The target is an ABC transporter domain-containing protein from Bacillales, and the sequence shown may be just one domain of it.

Target sequence: MKLNNYSLKVKNKQLVDNCDLNFYLGQINHIVGKNGVGKSLLAKDFLLNNSGNIPKSISQNVTLISSSSNIPNDITKDFLLSLLKSKFENNRQTFDKIYNILNIEAIPSNVLLKNLSDGQKQKLKLLSFLLEDHDLIILDEVTNALDKKTVNEIYEFLNDFIQSHQTKTIINITHNLSDLSALPGKYFIFKDLQIEEYQSKEEVINDYINL

The binder is a helical minibinder of 94 residues.

Starting design: NDDDEFEKAYEEAQEKLEELMRKLAKAYKKVKKKGSDPAVIKKAKEIMIAILNLFKRLDLFKNDKDNKEEIKDIFKNFIKDVVDFIIFLLRSME

The two are predicted to dock like this:
């Protein structure tokens, strides 16, 4: 994905100024930045186009998954799965793959979603949103505040998913440097109104620590 | 102020969608068990899927003040249609 001269301004604060964005197909593109630099606003702009700088061909083909992404809480896992199977009946292979790799079977079937752990709910969110089958996937802090076992399951899933979906682009927006070690890909720093690519994760980590 | 008013409206919309999904899911289970018309079963699923889609979109609108009025109109009309259909389902079980 390429965007020339991208700018983002929110409530009179400039976040990105005239930046060329070049994200790689079939890769996980990590964007690292300090809290408060505008990472979540950047993620939302790709879908909402509040900047006016995102073409419809991109904004209509984006799935955004964030910590605030919603699914209904007053239904059971089995009921949610039945709705997803009905909505995405022509995408059953992807449903089965995500279901198996994230071990959705182990999540209690007859418990309301509001009574599930945050890790269990995050797995159901990933399933629900990734079935939309868009070409650009933006992950905004999707491993934040989860237990280590769940995080490792999500890492294994994301590595397998991108390998089997080479026509897709994943943007992983994170402040967690463990993501960079677990998920090989491309590395960018969001700082100084720019999003700049680095040659290696070591260079990104070194510069990020000094921010 | 306007941000506080919008946040309250967002929370009320989210609570209403939860209520509608819960009520429709209960009515759907009863209607499906009773062996109702396949067309009614299909429409109930379509509405529950539309509620699911609104849950996904509602988070995106939390900070989208510029589209507030358009969002309100779409949401109001959808809520009315869902309530009317729930009433229809409940009457069909009598």
């Amino acid at each position: 994905m390429k965007l020339n001269n991208y700018s983002l301004k929110v409530k009179n604060k400039q976040l990105v100024d005239n930046c060329d964005l070049n994200f790689y197909l079939g890769q996980i593109n990590h964007i690292v930045g300090k809290n408060g630099v505008g990472k979540s606003l950047l993620a939302k702009d790709f879908l909402l186009n509040n900047s006016g700088n995102i073409p419809k061909s991109i904004s209509q083909n984006v799935t955004l998954i964030s910590s605030s992404s919603n699914i209904p809480n007053d239904i059971t896992k089995d009921f949610l799965l039945s709705l997803l199977k009905s909505k995405f009946e022509n995408n059953r292979q992807t449903f089965d793959k995500i279901y198996n790799i994230l071990n959705i079977e182990a999540i209690p079937s007859n418990v309301l979603l509001k009574n599930l752990s945050d890790g269990q709910k995050q797995k159901l969110k990933l399933l629900s949103f990734l079935l939309e089958d868009h070409d650009l996937i933006i992950l905004d802090e999707v491993t934040n505040a989860l237990d280590k076992k769940t995080v490792n399951e999500i890492y294994e899933f994301l590595n397998d998913f991108i390998q089997s979906h080479q026509t897709k682009t994943i943007i992983n927006i994170t402040h967690n440097l463990s993501d960079l070690s677990a998920l090989p890909g491309k590395y960018f720093i969001f700082k100084d109104l720019q999003i700049e690519e680095y040659q290696s994760k070591e260079e990104v980590i070194n510069d990020y620590i000094n921010l | 102020n306007d941000d506080d008013e919008f946040e309250k409206a967002y929370e009320e919309a989210q609570e209403k969608l939860e209520e509608l999904m819960r009520k429709l899911a209960k009515a759907y289970k009863k209607v499906k068990k009773k062996g109702s018309d396949p067309a009614v079963i299909k429409k109930a699923k379509e509405i529950m899927i539309a509620i699911l889609n609104l849950f996904k979109r509602l988070d995106l609108f939390k900070n989208d003040k510029d589209n507030k009025e358009e969002i309100k109109d779409i949401f109001k009309n959808f809520i009315k249609d869902v309530v009317d259909f729930i009433i229809f389902l409940l009457r069909s079980m009598e």

The site on the target includes a loop running from S68 to I75, hydrophobic helix residues such as L47, L48, F79 and L83, and the charged side chains of K44, D74, K87 and E132. The binder meets it with its first two helices. All structures and binding outcomes here come from computer prediction, with nothing measured in an assay.

Each variant makes substitutions in the binder and is compared with the working design, the best one up to that point.

## Variant 1: K29R/L60E

Binder K29, in helix 1, lies against target F79, and L60, in helix 2, packs on target L47 and L48. What does K29R/L60E do?

Prediction: The variant ranks worse than the starting design. R29 makes no steady contact, and E60 keeps only target L48, which binder N63 now touches too. A carboxylate probably suits the leucine patch poorly, though the lost F79 contact could also matter.

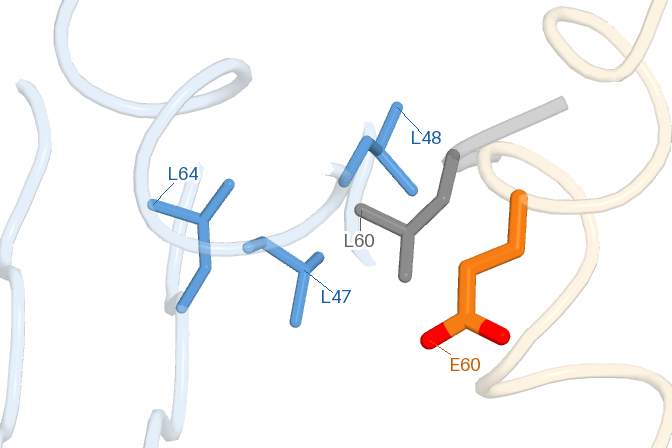
L60E near target L47, L48 and L64, with the old side chain in gray, the new one in orange and target residues in blue. These views use one predicted model apiece and draw its polar contacts as dashes; some don't hold up in repeat predictions, and the text doesn't count them.

## Variant 2: D3E/D59N

Binder D3, early in helix 1, grazes target K11, while D59 in helix 2 rests on target S68. How does D3E/D59N compare?

Prediction: Computed binding goes down. E3 has no lasting contact, and N59 touches target S68 and N70. Binder F61 gains target L48, but contacts with target S86 and L80 disappear. Removing the charge at 59 may shift helix 2, although the substitutions are not separated.

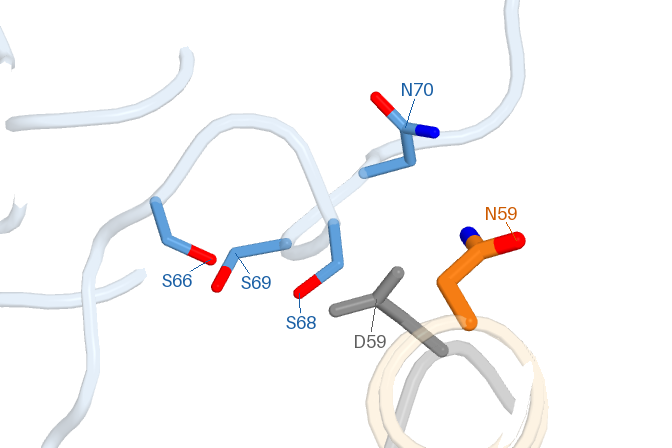
D59N beside target S66, S68, S69 and N70.

## Variant 3: F55W/D64S

Binder F55, in helix 2, packs on target N70 and P72. The loop residue D64 just brushes target L48 and N50. What follows from F55W/D64S?

Prediction: The pair is predicted to weaken binding greatly. W55 adds a contact with target I71, while S64 has no steady partner. The contacts alone do not explain so large a drop, but tryptophan may be too bulky against this loop.

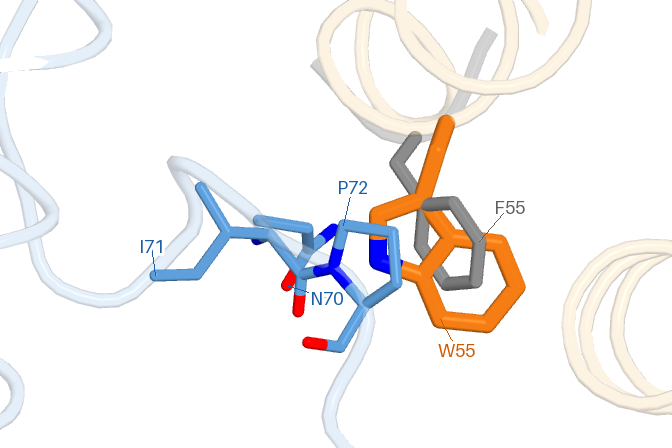
F55W against target N70, I71 and P72.

## Variant 4: L52I/N53D

In helix 2, binder L52 packs on target P72 and L80, and N53 hydrogen-bonds to target K87. What is the effect of L52I/N53D?

Prediction: The variant scores above the starting design and becomes the working design. I52 keeps target P72 and trades L80 for L83. D53 forms a salt bridge with target K87, despite the nearby negative charge of target E132. Binder D59 also pairs with target K44, and F55 reaches target I71, while contacts with target S86 loosen. The new charge pairs plausibly help, but neither substitution can be credited alone.

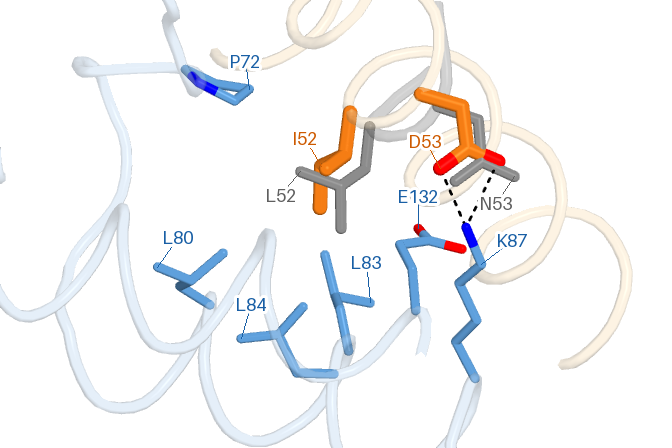
L52I/N53D among target P72, L80, L83, K87 and E132.

## Variant 5: K45F/M48L

Binder K45 only skims target L83 and S86, and its helix 2 neighbor M48 packs on target F79 and L83. How does K45F/M48L fare?

Prediction: It ranks far worse. F45 packs on target L83 and S86, and L48 keeps the methionine's partners, so the contacts offer no clear cause. A branched leucine may fit less well than a flexible methionine, or the ring at 45 may be unwelcome.

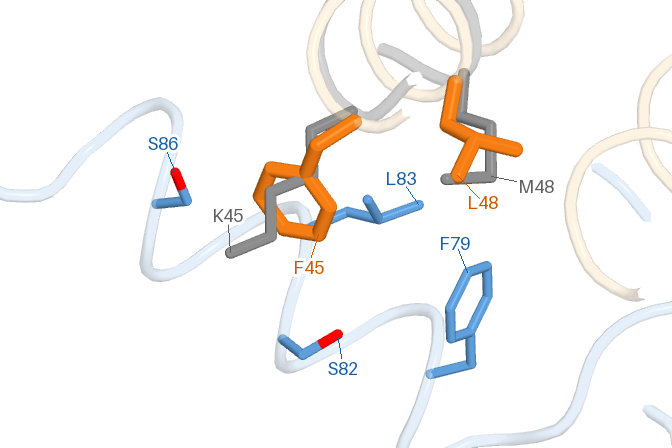
K45F/M48L facing target F79, S82, L83 and S86.

## Variant 6: E18N/L60V

Binder E18, in helix 1, packs on target P72 and N73 and hydrogen-bonds to the backbone of N73 and D74, close to D74's negative charge. Binder L60 still covers target L47 and L48. What does E18N/L60V bring?

Prediction: The substitutions are predicted to improve binding, and both enter the working design. N18 keeps the backbone hydrogen bonds, adds another to target N73 and packs on D74. V60 retains both target leucines. Relief of charge repulsion is a likely reason, though the valine may contribute.

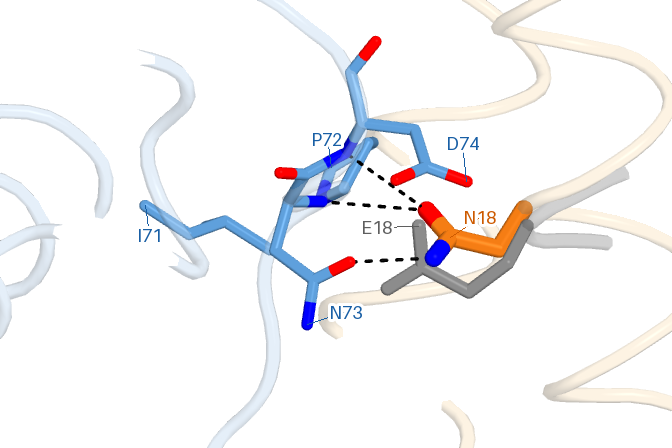
E18N beside target I71, P72, N73 and D74.

## Variant 7: S92L

Binder S92 sits near the end of helix 3, with no steady target contact. Does S92L make a difference?

Prediction: Computed binding is essentially unchanged, and the working design keeps serine. The leucine makes no steady contact either, so its extra hydrophobic surface apparently has nothing on the target to cover.

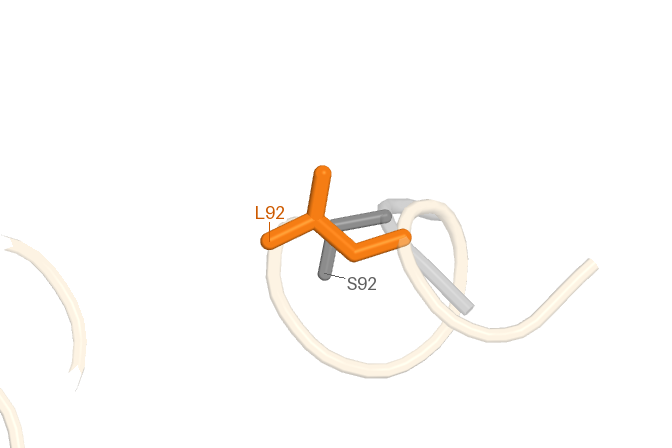
S92L, with no target residue close enough to be drawn.

## Variant 8: R22I

Binder R22, in helix 1, packs on target D74 and forms a salt bridge with it. What happens with R22I?

Prediction: Computed binding goes down sharply. I22 still touches target D74 but cannot pair with its charge, and binder N18 loses a hydrogen bond to target N73. This lone substitution suggests that the salt bridge anchors helix 1 to the loop.

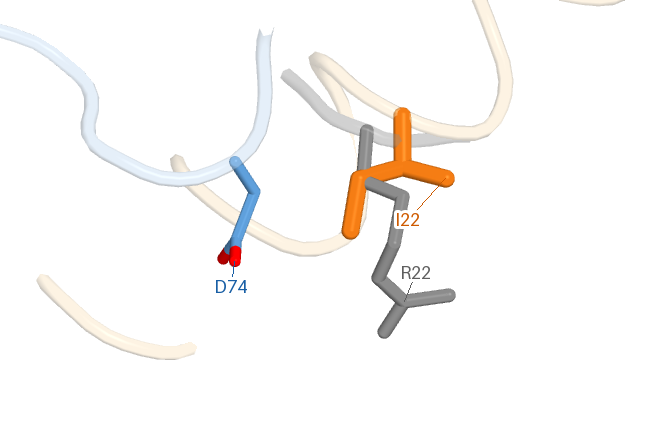
R22I opposite target D74.

## Variant 9: Y28L/D66T

Binder Y28, in helix 1, rests on target F79, whereas the loop residue D66 has no steady partner. Where does Y28L/D66T rank?

Prediction: It scores far below the working design. L28 falls out of contact, and T66 only grazes target N50. Binder K29 also leaves target F79, and the binder's D59 salt bridge and K56 packing on target E132 are lost. Uncovering F79 is a plausible cause, with D66T's share unknown.

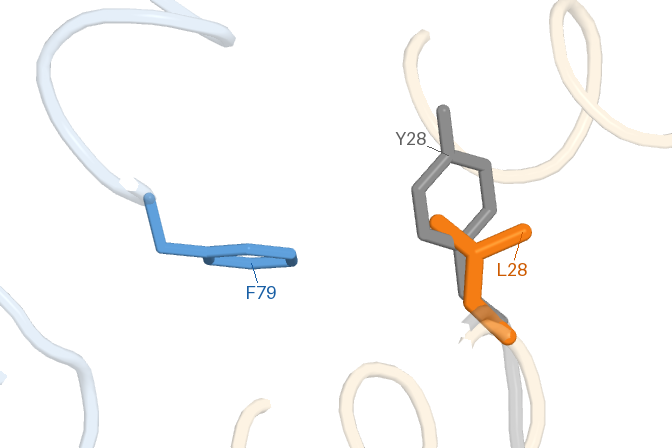
Y28L near target F79.

## Variant 10: Y28V

The working design still has Y28 against target F79. What does Y28V do by itself?

Prediction: It is predicted to impair binding. As with leucine, both position 28 and binder K29 lose target F79. With no second substitution involved, this points to the tyrosine: its ring seems to provide reach and packing that shorter aliphatic side chains lack.

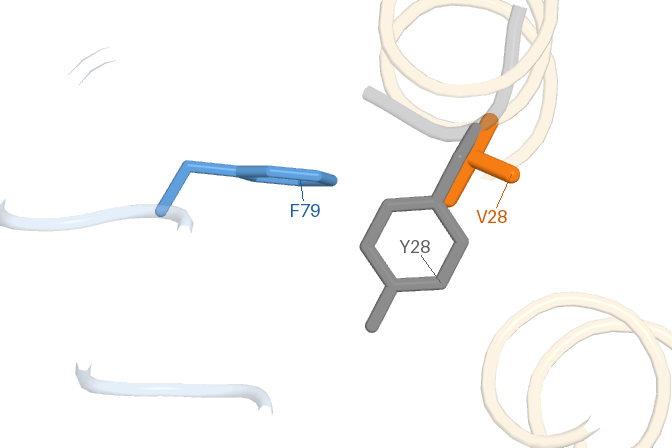
Y28V near target F79.

## Variant 11: N18Y

Binder N18 hydrogen-bonds to target N73 and to the backbone of N73 and D74. How does N18Y compare?

Prediction: The variant ranks worse. Y18 packs on target P72 and N73 but makes none of those hydrogen bonds, and binder K56 stops packing on target E132. Ring packing appears a poor exchange for an amide that matches the loop's backbone.

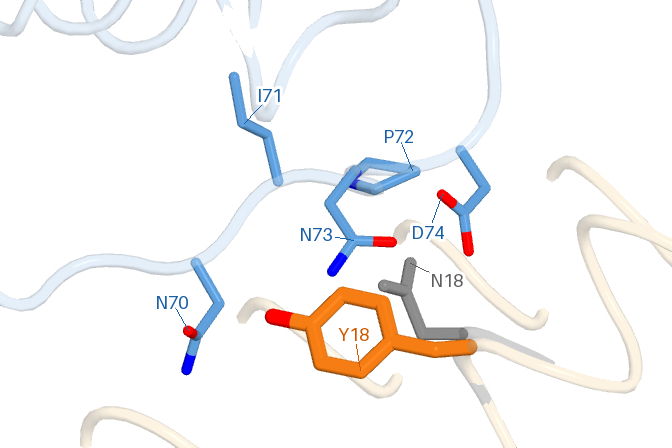
N18Y along the target loop from N70 to D74.

## Variant 12: N18Q/I71A

Binder N18 holds the same hydrogen bonds, and the binder's own I71, in helix 3, has no steady target contact. What comes of N18Q/I71A?

Prediction: Computed binding goes down. Q18 packs on target P72 and D74 and still bonds to N73, but misses the D74 backbone. Binder A71 makes no steady contact, and K56 again loses its packing on target E132. The longer amide may sit less well, or alanine may weaken the binder's internal packing.

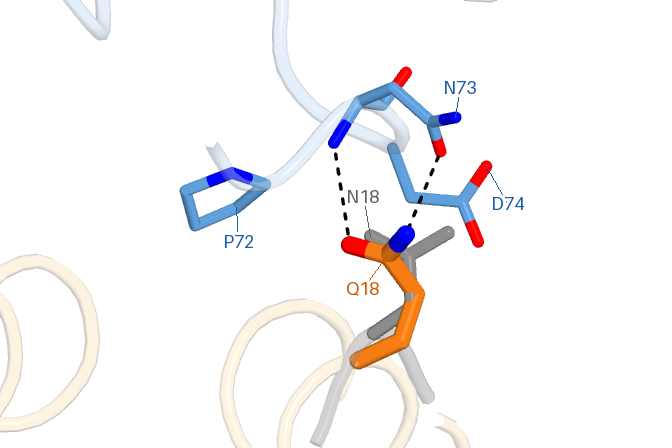
N18Q beside target P72, N73 and D74.

## Variant 13: R22Y/F55E

Binder R22 pairs with target D74, and F55 now lies across target N70, I71 and P72. What is the result of R22Y/F55E?

Prediction: The pair is predicted to weaken binding. Y22 touches target D74 without a salt bridge, and E55 loses target I71, although binder Q14 gains a hydrogen bond to target N70. The missing charge pair echoes R22I, and a carboxylate at 55 may be a further cost.

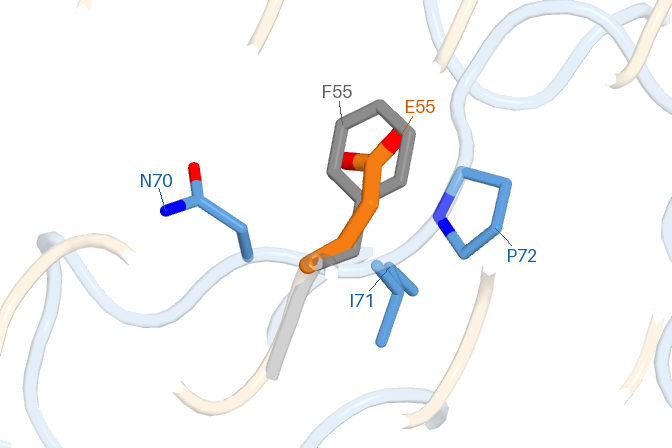
F55E against target N70, I71 and P72.

## Variant 14: K45F/D66A

In the current model, binder K45 packs on target S86, and D66 has no steady partner. How does K45F/D66A fare?

Prediction: It scores below the working design, even though F45 spreads over target S82, L83 and S86. A66 makes no steady contact. Both variants with K45F rank lower, which hints that a ring is unsuited to this partly polar edge, but neither tests it alone.

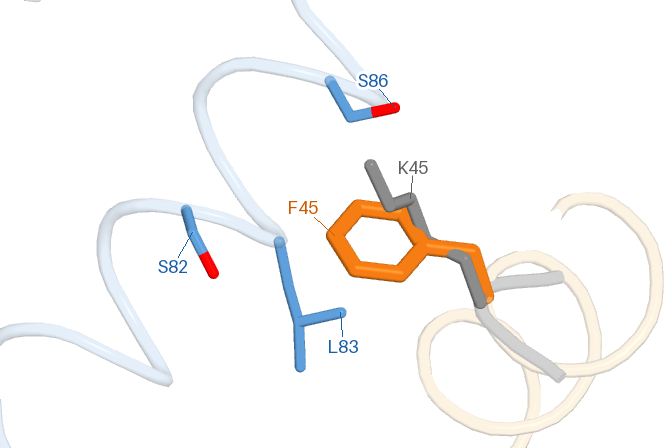
K45F facing target S82, L83 and S86.

## Variant 15: D53E

Binder D53 forms a salt bridge with target K87, close to target E132. What does D53E change?

Prediction: The variant ranks about level, so aspartate stays. E53 keeps the salt bridge, adds packing on target K87 and remains near target E132. Binder K56 is no longer close to K87's like charge. Either acidic side chain seems able to serve here.

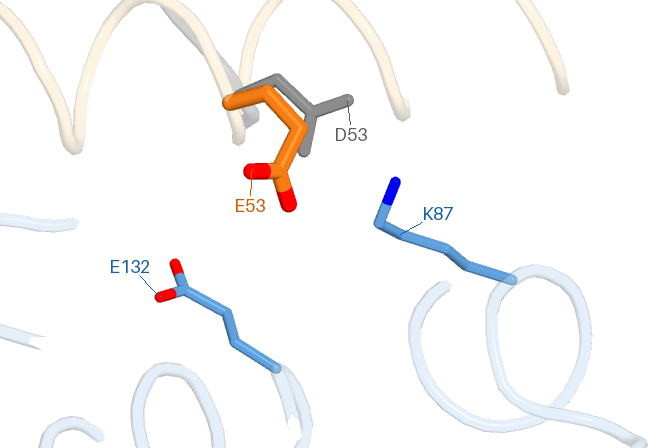
D53E with target K87 and E132.

## Variant 16: L58I/V82L

Binder L58, in helix 2, lightly touches target N70, and V82 in helix 3 has no steady target contact. What follows from L58I/V82L?

Prediction: Computed binding goes down. Neither new side chain holds a target contact. Binder K56 shifts its packing from target E132 to S128, and D59 loses its salt bridge with target K44. Altered packing within the binder may be displacing helix 2.

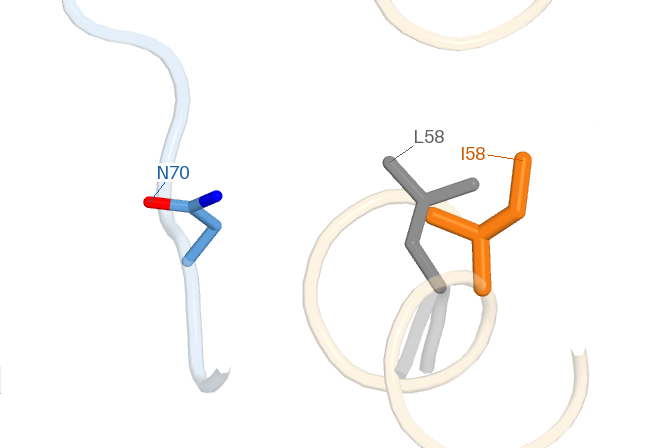
L58I near target N70.

## Variant 17: I51E/D53E

In helix 2, binder I51 grazes target P72, and D53 pairs with target K87. Where does I51E/D53E rank?

Prediction: It ranks worse. E53 behaves as in variant 15, E51 has no steady contact, and binder Q14 bonds to target N70. Since D53E alone is neutral, I51E is the likely cause, perhaps because it puts a charge beside hydrophobic packing.

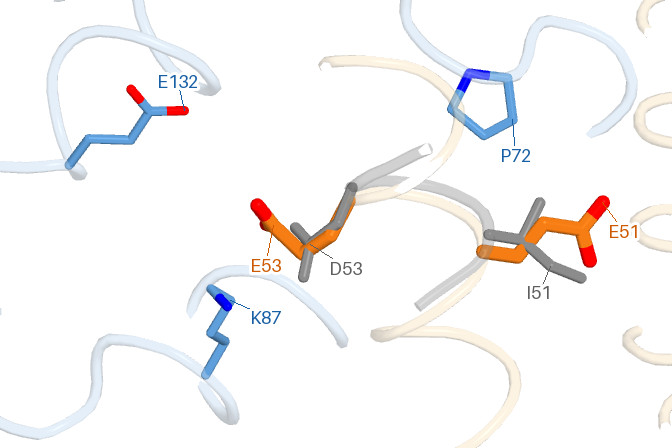
I51E/D53E near target P72, K87 and E132.

## Variant 18: F55I

Binder F55 still packs on target N70, I71 and P72. What does F55I do?

Prediction: It is predicted to strengthen binding and joins the working design. I55 keeps the same partners, and binder Q14 gains a hydrogen bond to target N70, while N18 gives up a bond to target N73 and K56 its packing on target E132. A compact hydrophobic side chain may seat better on this loop, consistent with the lower ranks of the variants carrying tryptophan or glutamate.

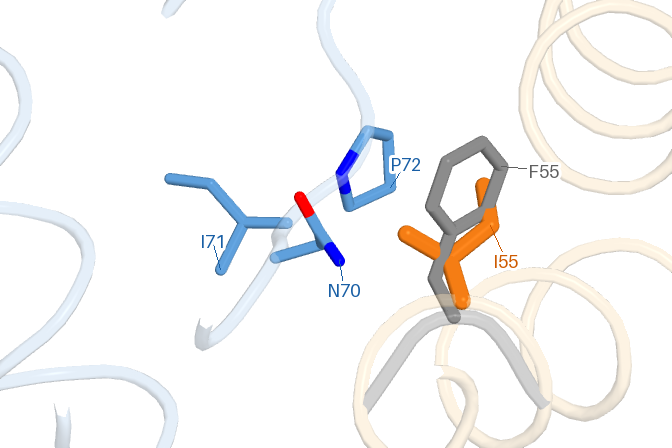
F55I against target N70, I71 and P72.

## The final design

The best design overall is variant 18, carrying E18N/L52I/N53D/F55I/L60V. It ranks far better than the starting design, and its interface is predicted with confidence.

Final design: NDDDEFEKAYEEAQEKLNELMRKLAKAYKKVKKKGSDPAVIKKAKEIMIAIIDLIKRLDVFKNDKDNKEEIKDIFKNFIKDVVDFIIFLLRSME

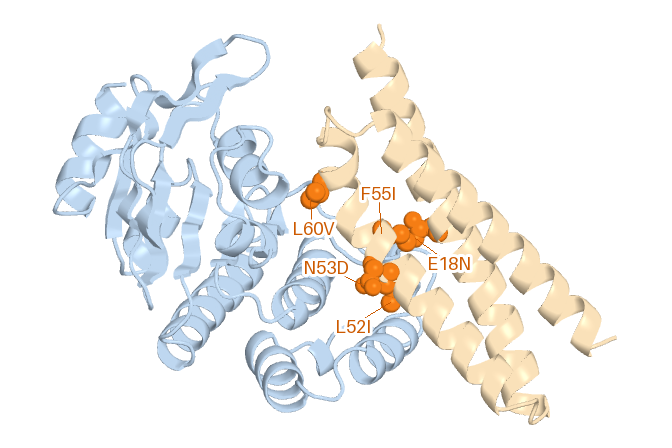
The whole final complex, with the target in pale blue, the binder in pale orange and the side chains that differ from the start as orange spheres.

## What this target wants

Along the target's N70 to I75 loop, the predictions favor a mix of polar and hydrophobic partners. Binder R22 supplies a salt bridge to target D74, N18 offers a small neutral amide to the backbone, and Q14 bonds to target N70. Binder M21, I52 and I55 pack around target P72, with isoleucine preferred to phenylalanine at 55.

On the target's helices, the favored design covers F79 with binder A25, K29, M48 and the aromatic Y28, and meets target L47 and L48 with a hydrophobic residue at 60. Complementary charges complete the interface: aspartate or glutamate at 53 for target K87, K56 for target E132, and D59 for target K44.

The clearest things to avoid, each predicted to weaken binding on its own, are replacing R22 with a hydrophobic residue, shrinking Y28 and putting a ring at 18. Paired substitutions also argue, less firmly, against acids at 51, 55 or 60, tryptophan at 55 and phenylalanine at 45. Touching more target residues does not by itself raise computed binding, so the predictions favor matching each patch in size and charge.